Mutating a nanobody against quinol monooxygenase YgiN

The target is quinol monooxygenase YgiN from Thermoactinomycetaceae.

Target sequence: MNTHFGMYVKFTSHKGKRDLLVKELLTAAKNLQSIEGCLLYIINSSSSDENTVWVTEVWESPEAHKASLLLEESKAAIERAKNLIISVESIELSTIGGKGL

Starting nanobody, numbered sequentially along the chain: QVQLVESGGGLVQAGGSLRLSCAASGRISISWAMGWFRQAPGKEREFVAAINWILGKTYYADSVKGRFTISRDNAKNTVYLQMNSLKPEDTAVYYCAASGNWKEGDLPESRFDYWGQGTQVTVSS

In silico complex, binder last:
Amino acid sequence: MNTHFGMYVKFTSHKGKRDLLVKELLTAAKNLQSIEGCLLYIINSSSSDENTVWVTEVWESPEAHKASLLLEESKAAIERAKNLIISVESIELSTIGGKGL
Amino acid sequence: QVQLVESGGGLVQAGGSLRLSCAASGRISISWAMGWFRQAPGKEREFVAAINWILGKTYYADSVKGRFTISRDNAKNTVYLQMNSLKPEDTAVYYCAASGNWKEGDLPESRFDYWGQGTQVTVSS
Repeated sequence: MNTHFGMYVKFTSHKGKRDLLVKELLTAAKNLQSIEGCLLYIINSSSSDENTVWVTEVWESPEAHKASLLLEESKAAIERAKNLIISVESIELSTIGGKGL
Repeated sequence: QVQLVESGGGLVQAGGSLRLSCAASGRISISWAMGWFRQAPGKEREFVAAINWILGKTYYADSVKGRFTISRDNAKNTVYLQMNSLKPEDTAVYYCAASGNWKEGDLPESRFDYWGQGTQVTVSS
């Protein structure tokens, strides 16, 4: 059974900045459509916390994820978003499979 | 498991400069912060500087603002501390440290889960 590199990423935005952060994350997701190593990148607003965005990610490998962060488009997106974010937390997973994969 | 190895410490005269490096072995996640603490003889270990691994946001103790600069090289898994205008009170063992979850603002020692063995910095009058 092949596994992939999964992540749940929790971004906490500055007050009033969540929609701007979502916009930046959606732009990043669009740019990832051409990246073969990215299998899933879904942006979710928390229903209970107005400053929280969750991202569900699946990558072919940790190396594919790291390589994506070194791309100039990724660095530019991070630069635009960095002042919207007050914390980043993540849970790393071995993604076994499921619907949508 | 991440292992941290410091280098670049030494003896320098007041007013001088040193650059510390911290190489991380293993994978550093997007949620991580890396930074530096220092401990002078007979004192508690104190925060010096930190940088968020992916965002590049930096934080400094008031005692080093304007004199020290923290930076990182994501490709090399390395964090640097450029220390300029050194003073005798900067004499300490400098420890590289890493935290698995980044939060803007206060970065207390208890948040850091991984530590290097330290490198001695001595500033002579």

Every structure and every effect on binding described here comes from computation, not from experiment.

1. What does changing the binder's serine 99 to alanine, in CDR3, do? Prediction: The variant comes out ahead and becomes the parent sequence, the design on which further mutations are made. Neither residue keeps a steady contact with the target, so any benefit is presumably indirect, perhaps through the shape of the loop.

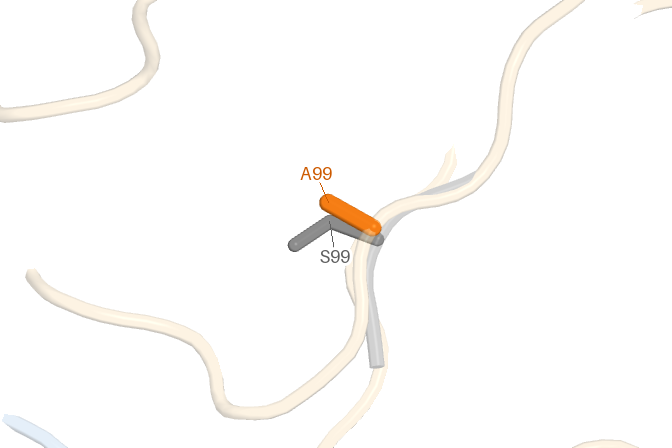
Serine 99 to alanine, with no target residue near enough to draw; close-ups show old side chains in gray, new ones in orange and target residues in blue. In every panel, a dashed line is a polar contact in that particular model; the text counts only contacts that most of the models share.

2. How does leucine 55 to isoleucine, in CDR2, fare? Prediction: It is expected to hurt, and Leu55 stays. Leucine rests against target Lys82 and Ile85, whereas isoleucine trades Ile85 for Val88. Binder Lys57 and Trp102 also lose hydrogen bonds to the backbone of target Lys82 and Val88, respectively. Branching nearer the main chain may unsettle these neighbors.

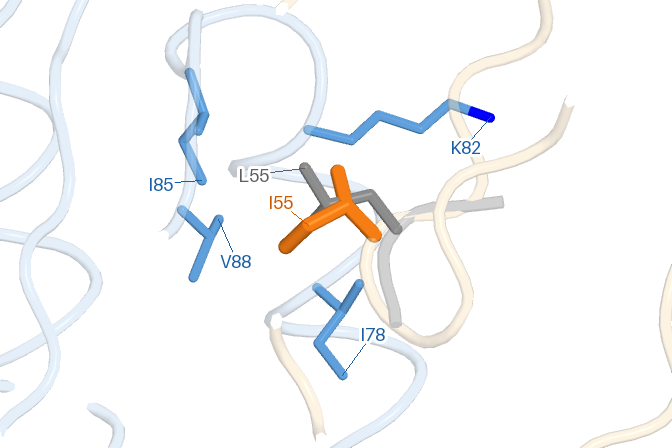
Leucine 55 to isoleucine, with target Ile78, Lys82, Ile85 and Val88.

3. What follows from serine 31 to asparagine in CDR1? Prediction: The mutation is predicted to weaken binding and is dropped. Ser31 lies against target Val88 and Glu89 and hydrogen-bonds to Ser90. Asparagine keeps only the Glu89 contact, and binder Ser29 also loses its bond to Ser90. The longer amide probably fits poorly so close to the target strand.

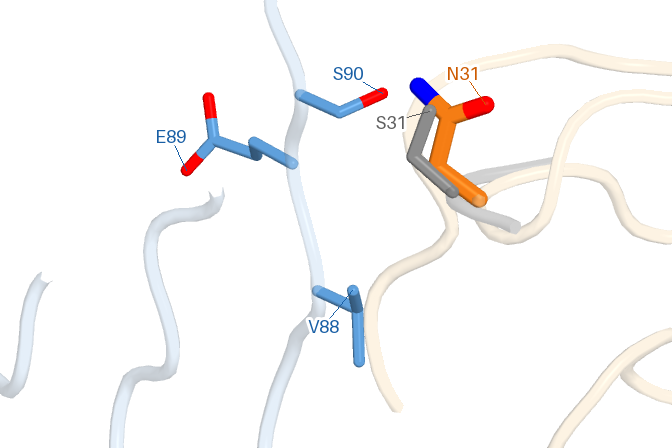
Serine 31 to asparagine, with target Val88, Glu89 and Ser90.

4. What happens when CDR2 takes isoleucine 54 to alanine? Prediction: The variant is inferior by the score and is set aside. Isoleucine contacts the target's helical Leu69 and Ile78, but alanine only grazes Ile78. Binder Leu55 picks up Val88, while Trp102 loses its backbone bond to that residue. A methyl group seems too small to cover this hydrophobic patch.

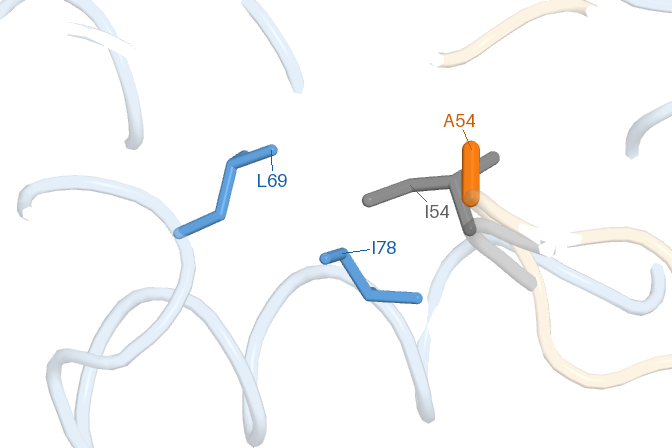
Isoleucine 54 to alanine, with target Leu69 and Ile78.

5. What is the effect of serine 29 to alanine in CDR1? Prediction: The score is essentially unchanged, and the parent sequence keeps serine. Its hydrogen bond to target Ser90 gives way to faint contact with Ser90 and Glu92. That bond apparently adds little, as is common for polar groups that water can satisfy equally well.

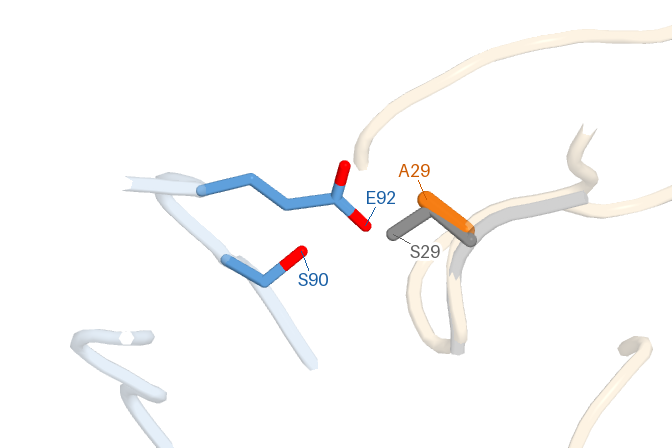
Serine 29 to alanine, with target Ser90 and Glu92.

6. How do serine 29 to alanine and alanine 33 to leucine in CDR1, isoleucine 54 to leucine in CDR2, and lysine 103 to arginine in CDR3 perform together? Prediction: The set is predicted to strengthen binding, and all four mutations enter the parent sequence. Leu54 keeps target Ile78 and exchanges Leu69 for Phe11. Arg103 retains lysine's contact with target Ser87 and adds a salt bridge to Glu89. Ala29 again gives up the Ser90 bond, and Leu33 makes no lasting contact. Elsewhere, binder Arg27 gains a hydrogen bond to target His65, and framework Asn74 and Ala75 gain backbone bonds to target Lys66. No single mutation can take the credit, though Ala29 alone was neutral.

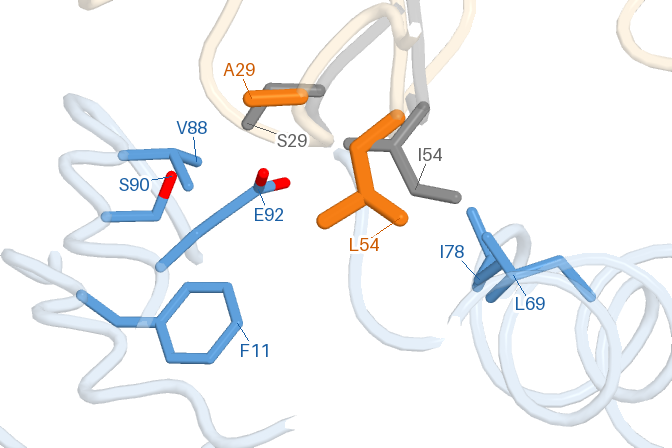
Isoleucine 54 to leucine and serine 29 to alanine, with target Phe11, Leu69, Ile78, Val88, Ser90 and Glu92.

7. What comes of combining alanine 29 to lysine, leucine 55 to tyrosine, lysine 57 to tyrosine and arginine 103 to leucine, across all three CDRs? Prediction: The variant falls far behind and is discarded. It cannot be placed reliably on the target, so its contacts are unknown. Aromatic rings may crowd the site where Leu55 and Lys57 meet target Lys82 and Ile85, and Leu103 cannot form a salt bridge to Glu89, but the cause is not isolated.

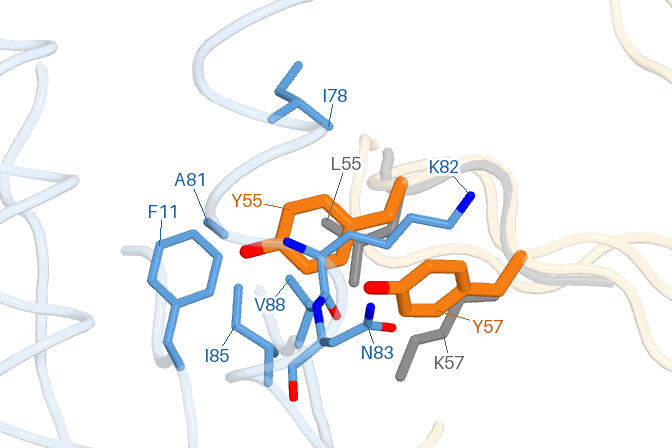
Leucine 55 to tyrosine and lysine 57 to tyrosine, overlaid on the parent's pose, with target residues including Ile78, Lys82, Ile85 and Val88.

8. Where does isoleucine 30 to valine, in CDR1, leave the design? Prediction: It scores about level with the parent sequence, which retains Ile30. Both side chains reach target Val9, so the smaller hydrophobe seems sufficient. The binder loses contacts from Leu54 to Ile78 and from Lys57 to Lys82, along with Asn101's bond to the Ser90 backbone, at no evident net cost.

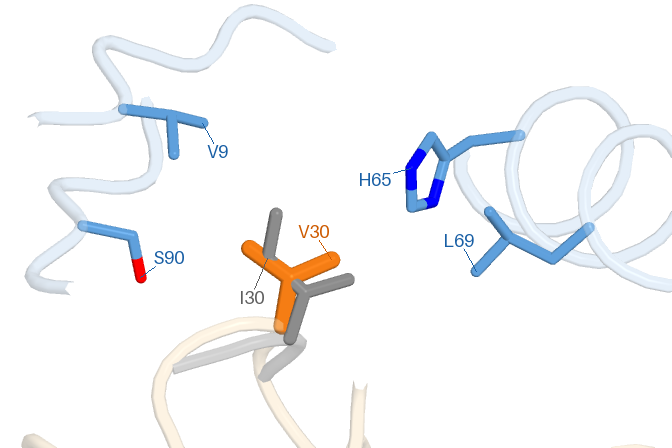
Isoleucine 30 to valine, with target Val9, His65, Leu69 and Ser90.

9. What does lysine 57 to arginine do in CDR2? Prediction: It is predicted to impair binding, so lysine remains. Lys57 lies along target Lys82 and hydrogen-bonds to the backbone of both Lys82 and Ile85. Arginine preserves only the Ile85 bond. Although the charge is the same, a compact ammonium group may fit between these carbonyls better than a broad, flat guanidinium.

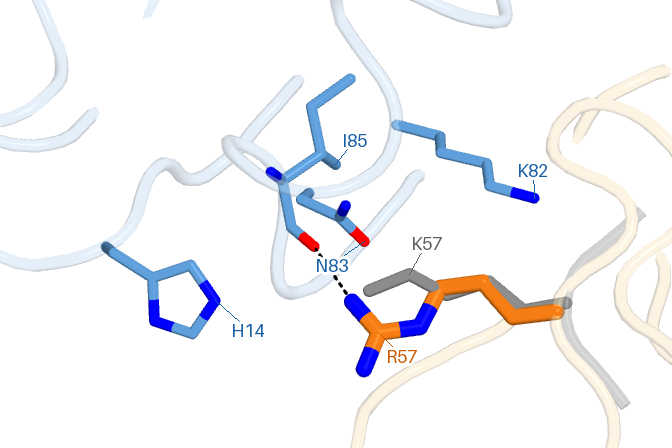
Lysine 57 to arginine, with target His14, Lys82, Asn83 and Ile85.

10. How does the binder respond to aspartate 113 to glutamate in CDR3? Prediction: This variant comes out behind and is not kept. Neither acid contacts the target steadily, yet binder Asn101 loses its bond to the backbone of target Ser90. That bond also vanished in the neutral Val30 variant, so the contacts do not fully explain the result.

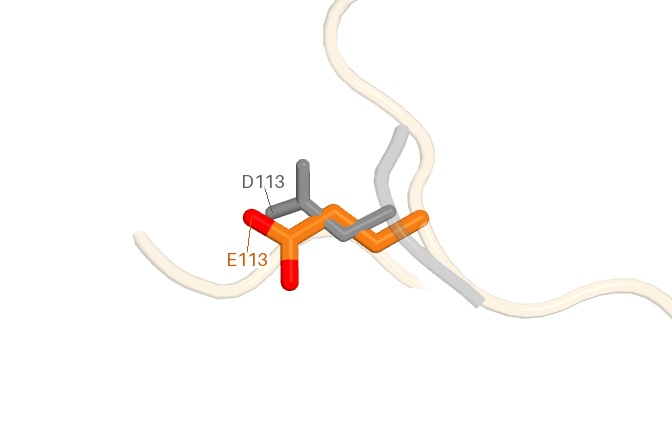
Aspartate 113 to glutamate, with no target residue near enough to draw.

11. What about arginine 103 to proline in CDR3? Prediction: The change is expected to hurt, and Arg103 stays. Proline loses the salt bridge to target Glu89 and only brushes Ser87. The bonds from binder Arg27 to target His65, and from Asn74 and Ala75 to Lys66, also disappear. Both the missing charge and proline's rigid backbone could contribute, perhaps by shifting the whole binder.

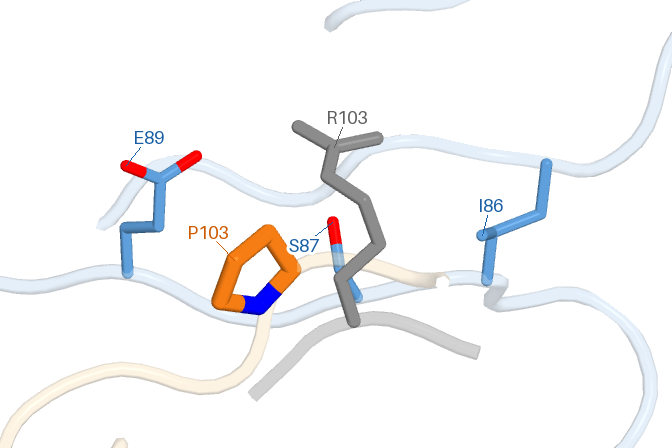
Arginine 103 to proline, with target Ile86, Ser87 and Glu89.

12. How does serine 31 to phenylalanine, in CDR1, compare? Prediction: It is far inferior by the score, and serine is retained. The ring reaches target Met7, Val9 and Phe11 and keeps Val88, but gives up Glu89 and the Ser90 hydrogen bond. Binder Ile30 loses Val9, Arg27 loses Pro62 and His65, and new contacts from Arg27 to Glu92 and Leu54 to Leu69 do not compensate. Taken with the asparagine variant, this suggests that position 31 needs a small residue able to bond to Ser90.

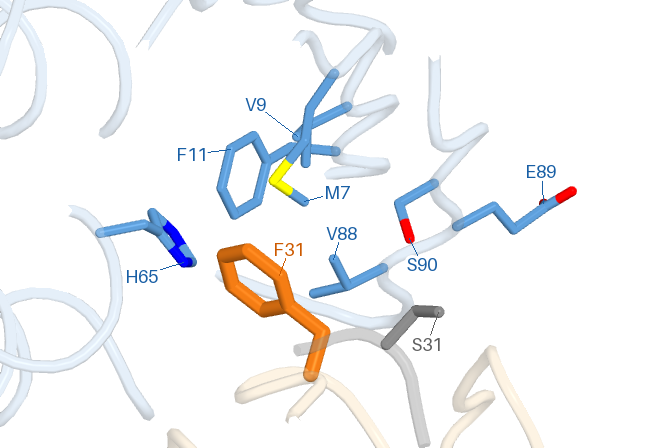
Serine 31 to phenylalanine, with target Met7, Val9, Phe11, His65, Val88, Glu89 and Ser90.

13. What results from asparagine 52 to glutamine in CDR2? Prediction: The mutation is predicted to improve binding and joins the parent sequence. Asparagine has no steady target contact, while the longer glutamine just reaches Val88. Binder Trp102 also gains a backbone hydrogen bond to target Ser87. Gln52 may therefore help mainly by settling CDR3 against the strand.

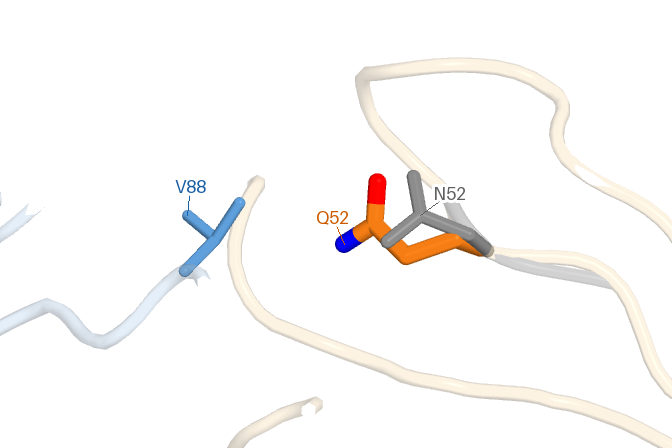
Asparagine 52 to glutamine, with target Val88.

14. What is the outcome of methionine 34 to leucine in CDR1? Prediction: There is no appreciable difference, and Met34 stays. Neither residue engages the target. This position usually points into a nanobody's core, where a similarly sized hydrophobe is plausibly tolerated.

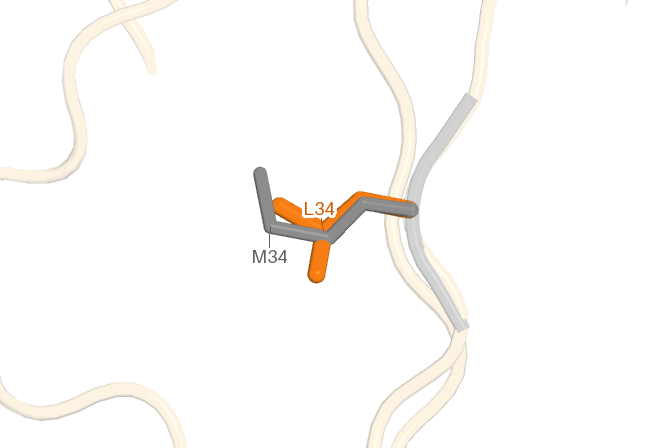
Methionine 34 to leucine, with no target residue near enough to draw.

15. What happens with alanine 29 to asparagine, leucine 54 to glutamine, lysine 57 to leucine and tryptophan 102 to methionine, spread over the three CDRs? Prediction: The combination is expected to hurt greatly and is rejected. No dependable bound arrangement emerges. In the parent sequence, Trp102 spans target Ile85 through Val88, Leu54 covers Phe11 and Ile78, and Lys57 bonds to the target backbone. Losing the broad ring, the hydrophobe or the ammonium group could each be costly, but their effects cannot be separated.

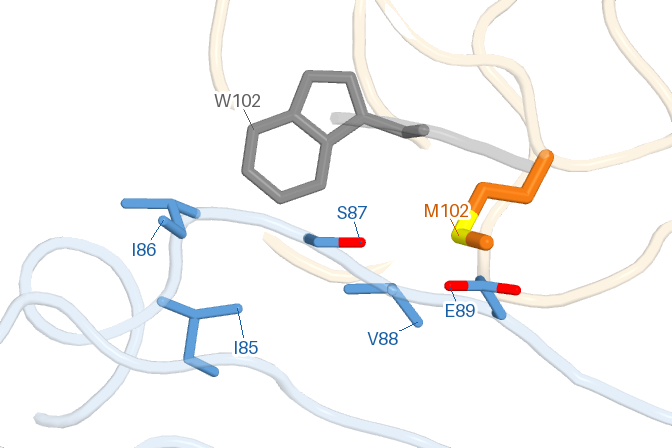
Tryptophan 102 to methionine, overlaid on the parent's pose, with target Ile85, Ile86, Ser87, Val88 and Glu89.

16. How does glutamate 104 to leucine in CDR3 turn out? Prediction: It is predicted to weaken binding, so Glu104 remains. Both residues rest against target Ile86 and pair with its backbone. However, binder Lys57 loses its bonds to the backbone of target Lys82 and Ile85. The glutamate's negative charge may help hold that lysine in position.

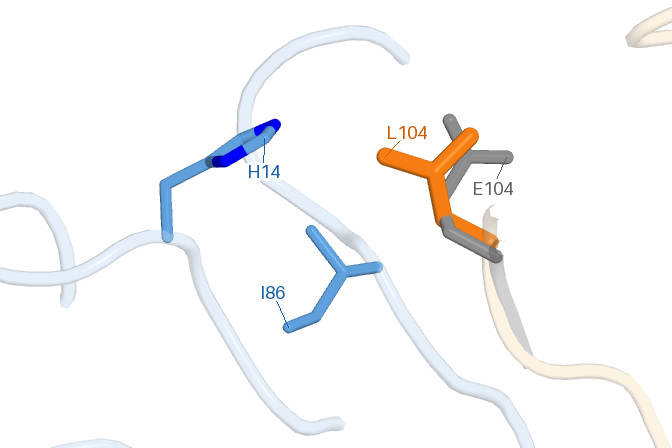
Glutamate 104 to leucine, with target His14 and Ile86.

The best design overall is variant 13, which carries Ala29, Leu33, Gln52, Leu54, Ala99 and Arg103. Its modelled interface is confident, and it comes out far ahead of the starting nanobody in the prediction.

Final sequence: QVQLVESGGGLVQAGGSLRLSCAASGRIAISWLMGWFRQAPGKEREFVAAIQWLLGKTYYADSVKGRFTISRDNAKNTVYLQMNSLKPEDTAVYYCAAAGNWREGDLPESRFDYWGQGTQVTVSS

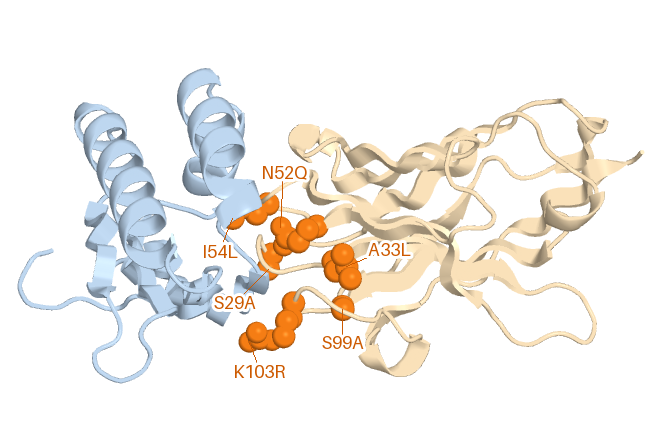
The final complex, with the target in pale blue, the binder in pale orange and side chains that differ from the start as orange spheres.

The predictions favor a binder that follows the target strand from Ile86 to Ser90. In CDR3, Trp102 supplies a broad aromatic surface and pairs with the Val88 backbone, while Glu104 pairs with Ile86 and Asn101 bonds to Ser90. Arginine is preferred to proline at 103, although its salt bridge to Glu89 is absent from the final model. In CDR1, the preference is for a small hydroxyl side chain at 31, facing target Ser90, and isoleucine or valine at 30, facing Val9.

In CDR2, the predictions favor glutamine at 52, a sizeable aliphatic residue at 54 against target Ile78, leucine at 55 against Lys82 and Ile85, and lysine at 57 for their backbone carbonyls. Binder Arg27, which meets target Phe5, Pro62, His65 and Glu92, and the framework bonds to Lys66 complete the interface, though those binder positions were never varied. Away from the target, alanine at 99 and aspartate at 113 are preferred.

The predictions argue against enlarging position 31, trimming 54 to alanine, putting proline at 103 or replacing the acid at 104 with leucine. Even the conservative choices of isoleucine at 55 and arginine at 57 are expected to weaken binding.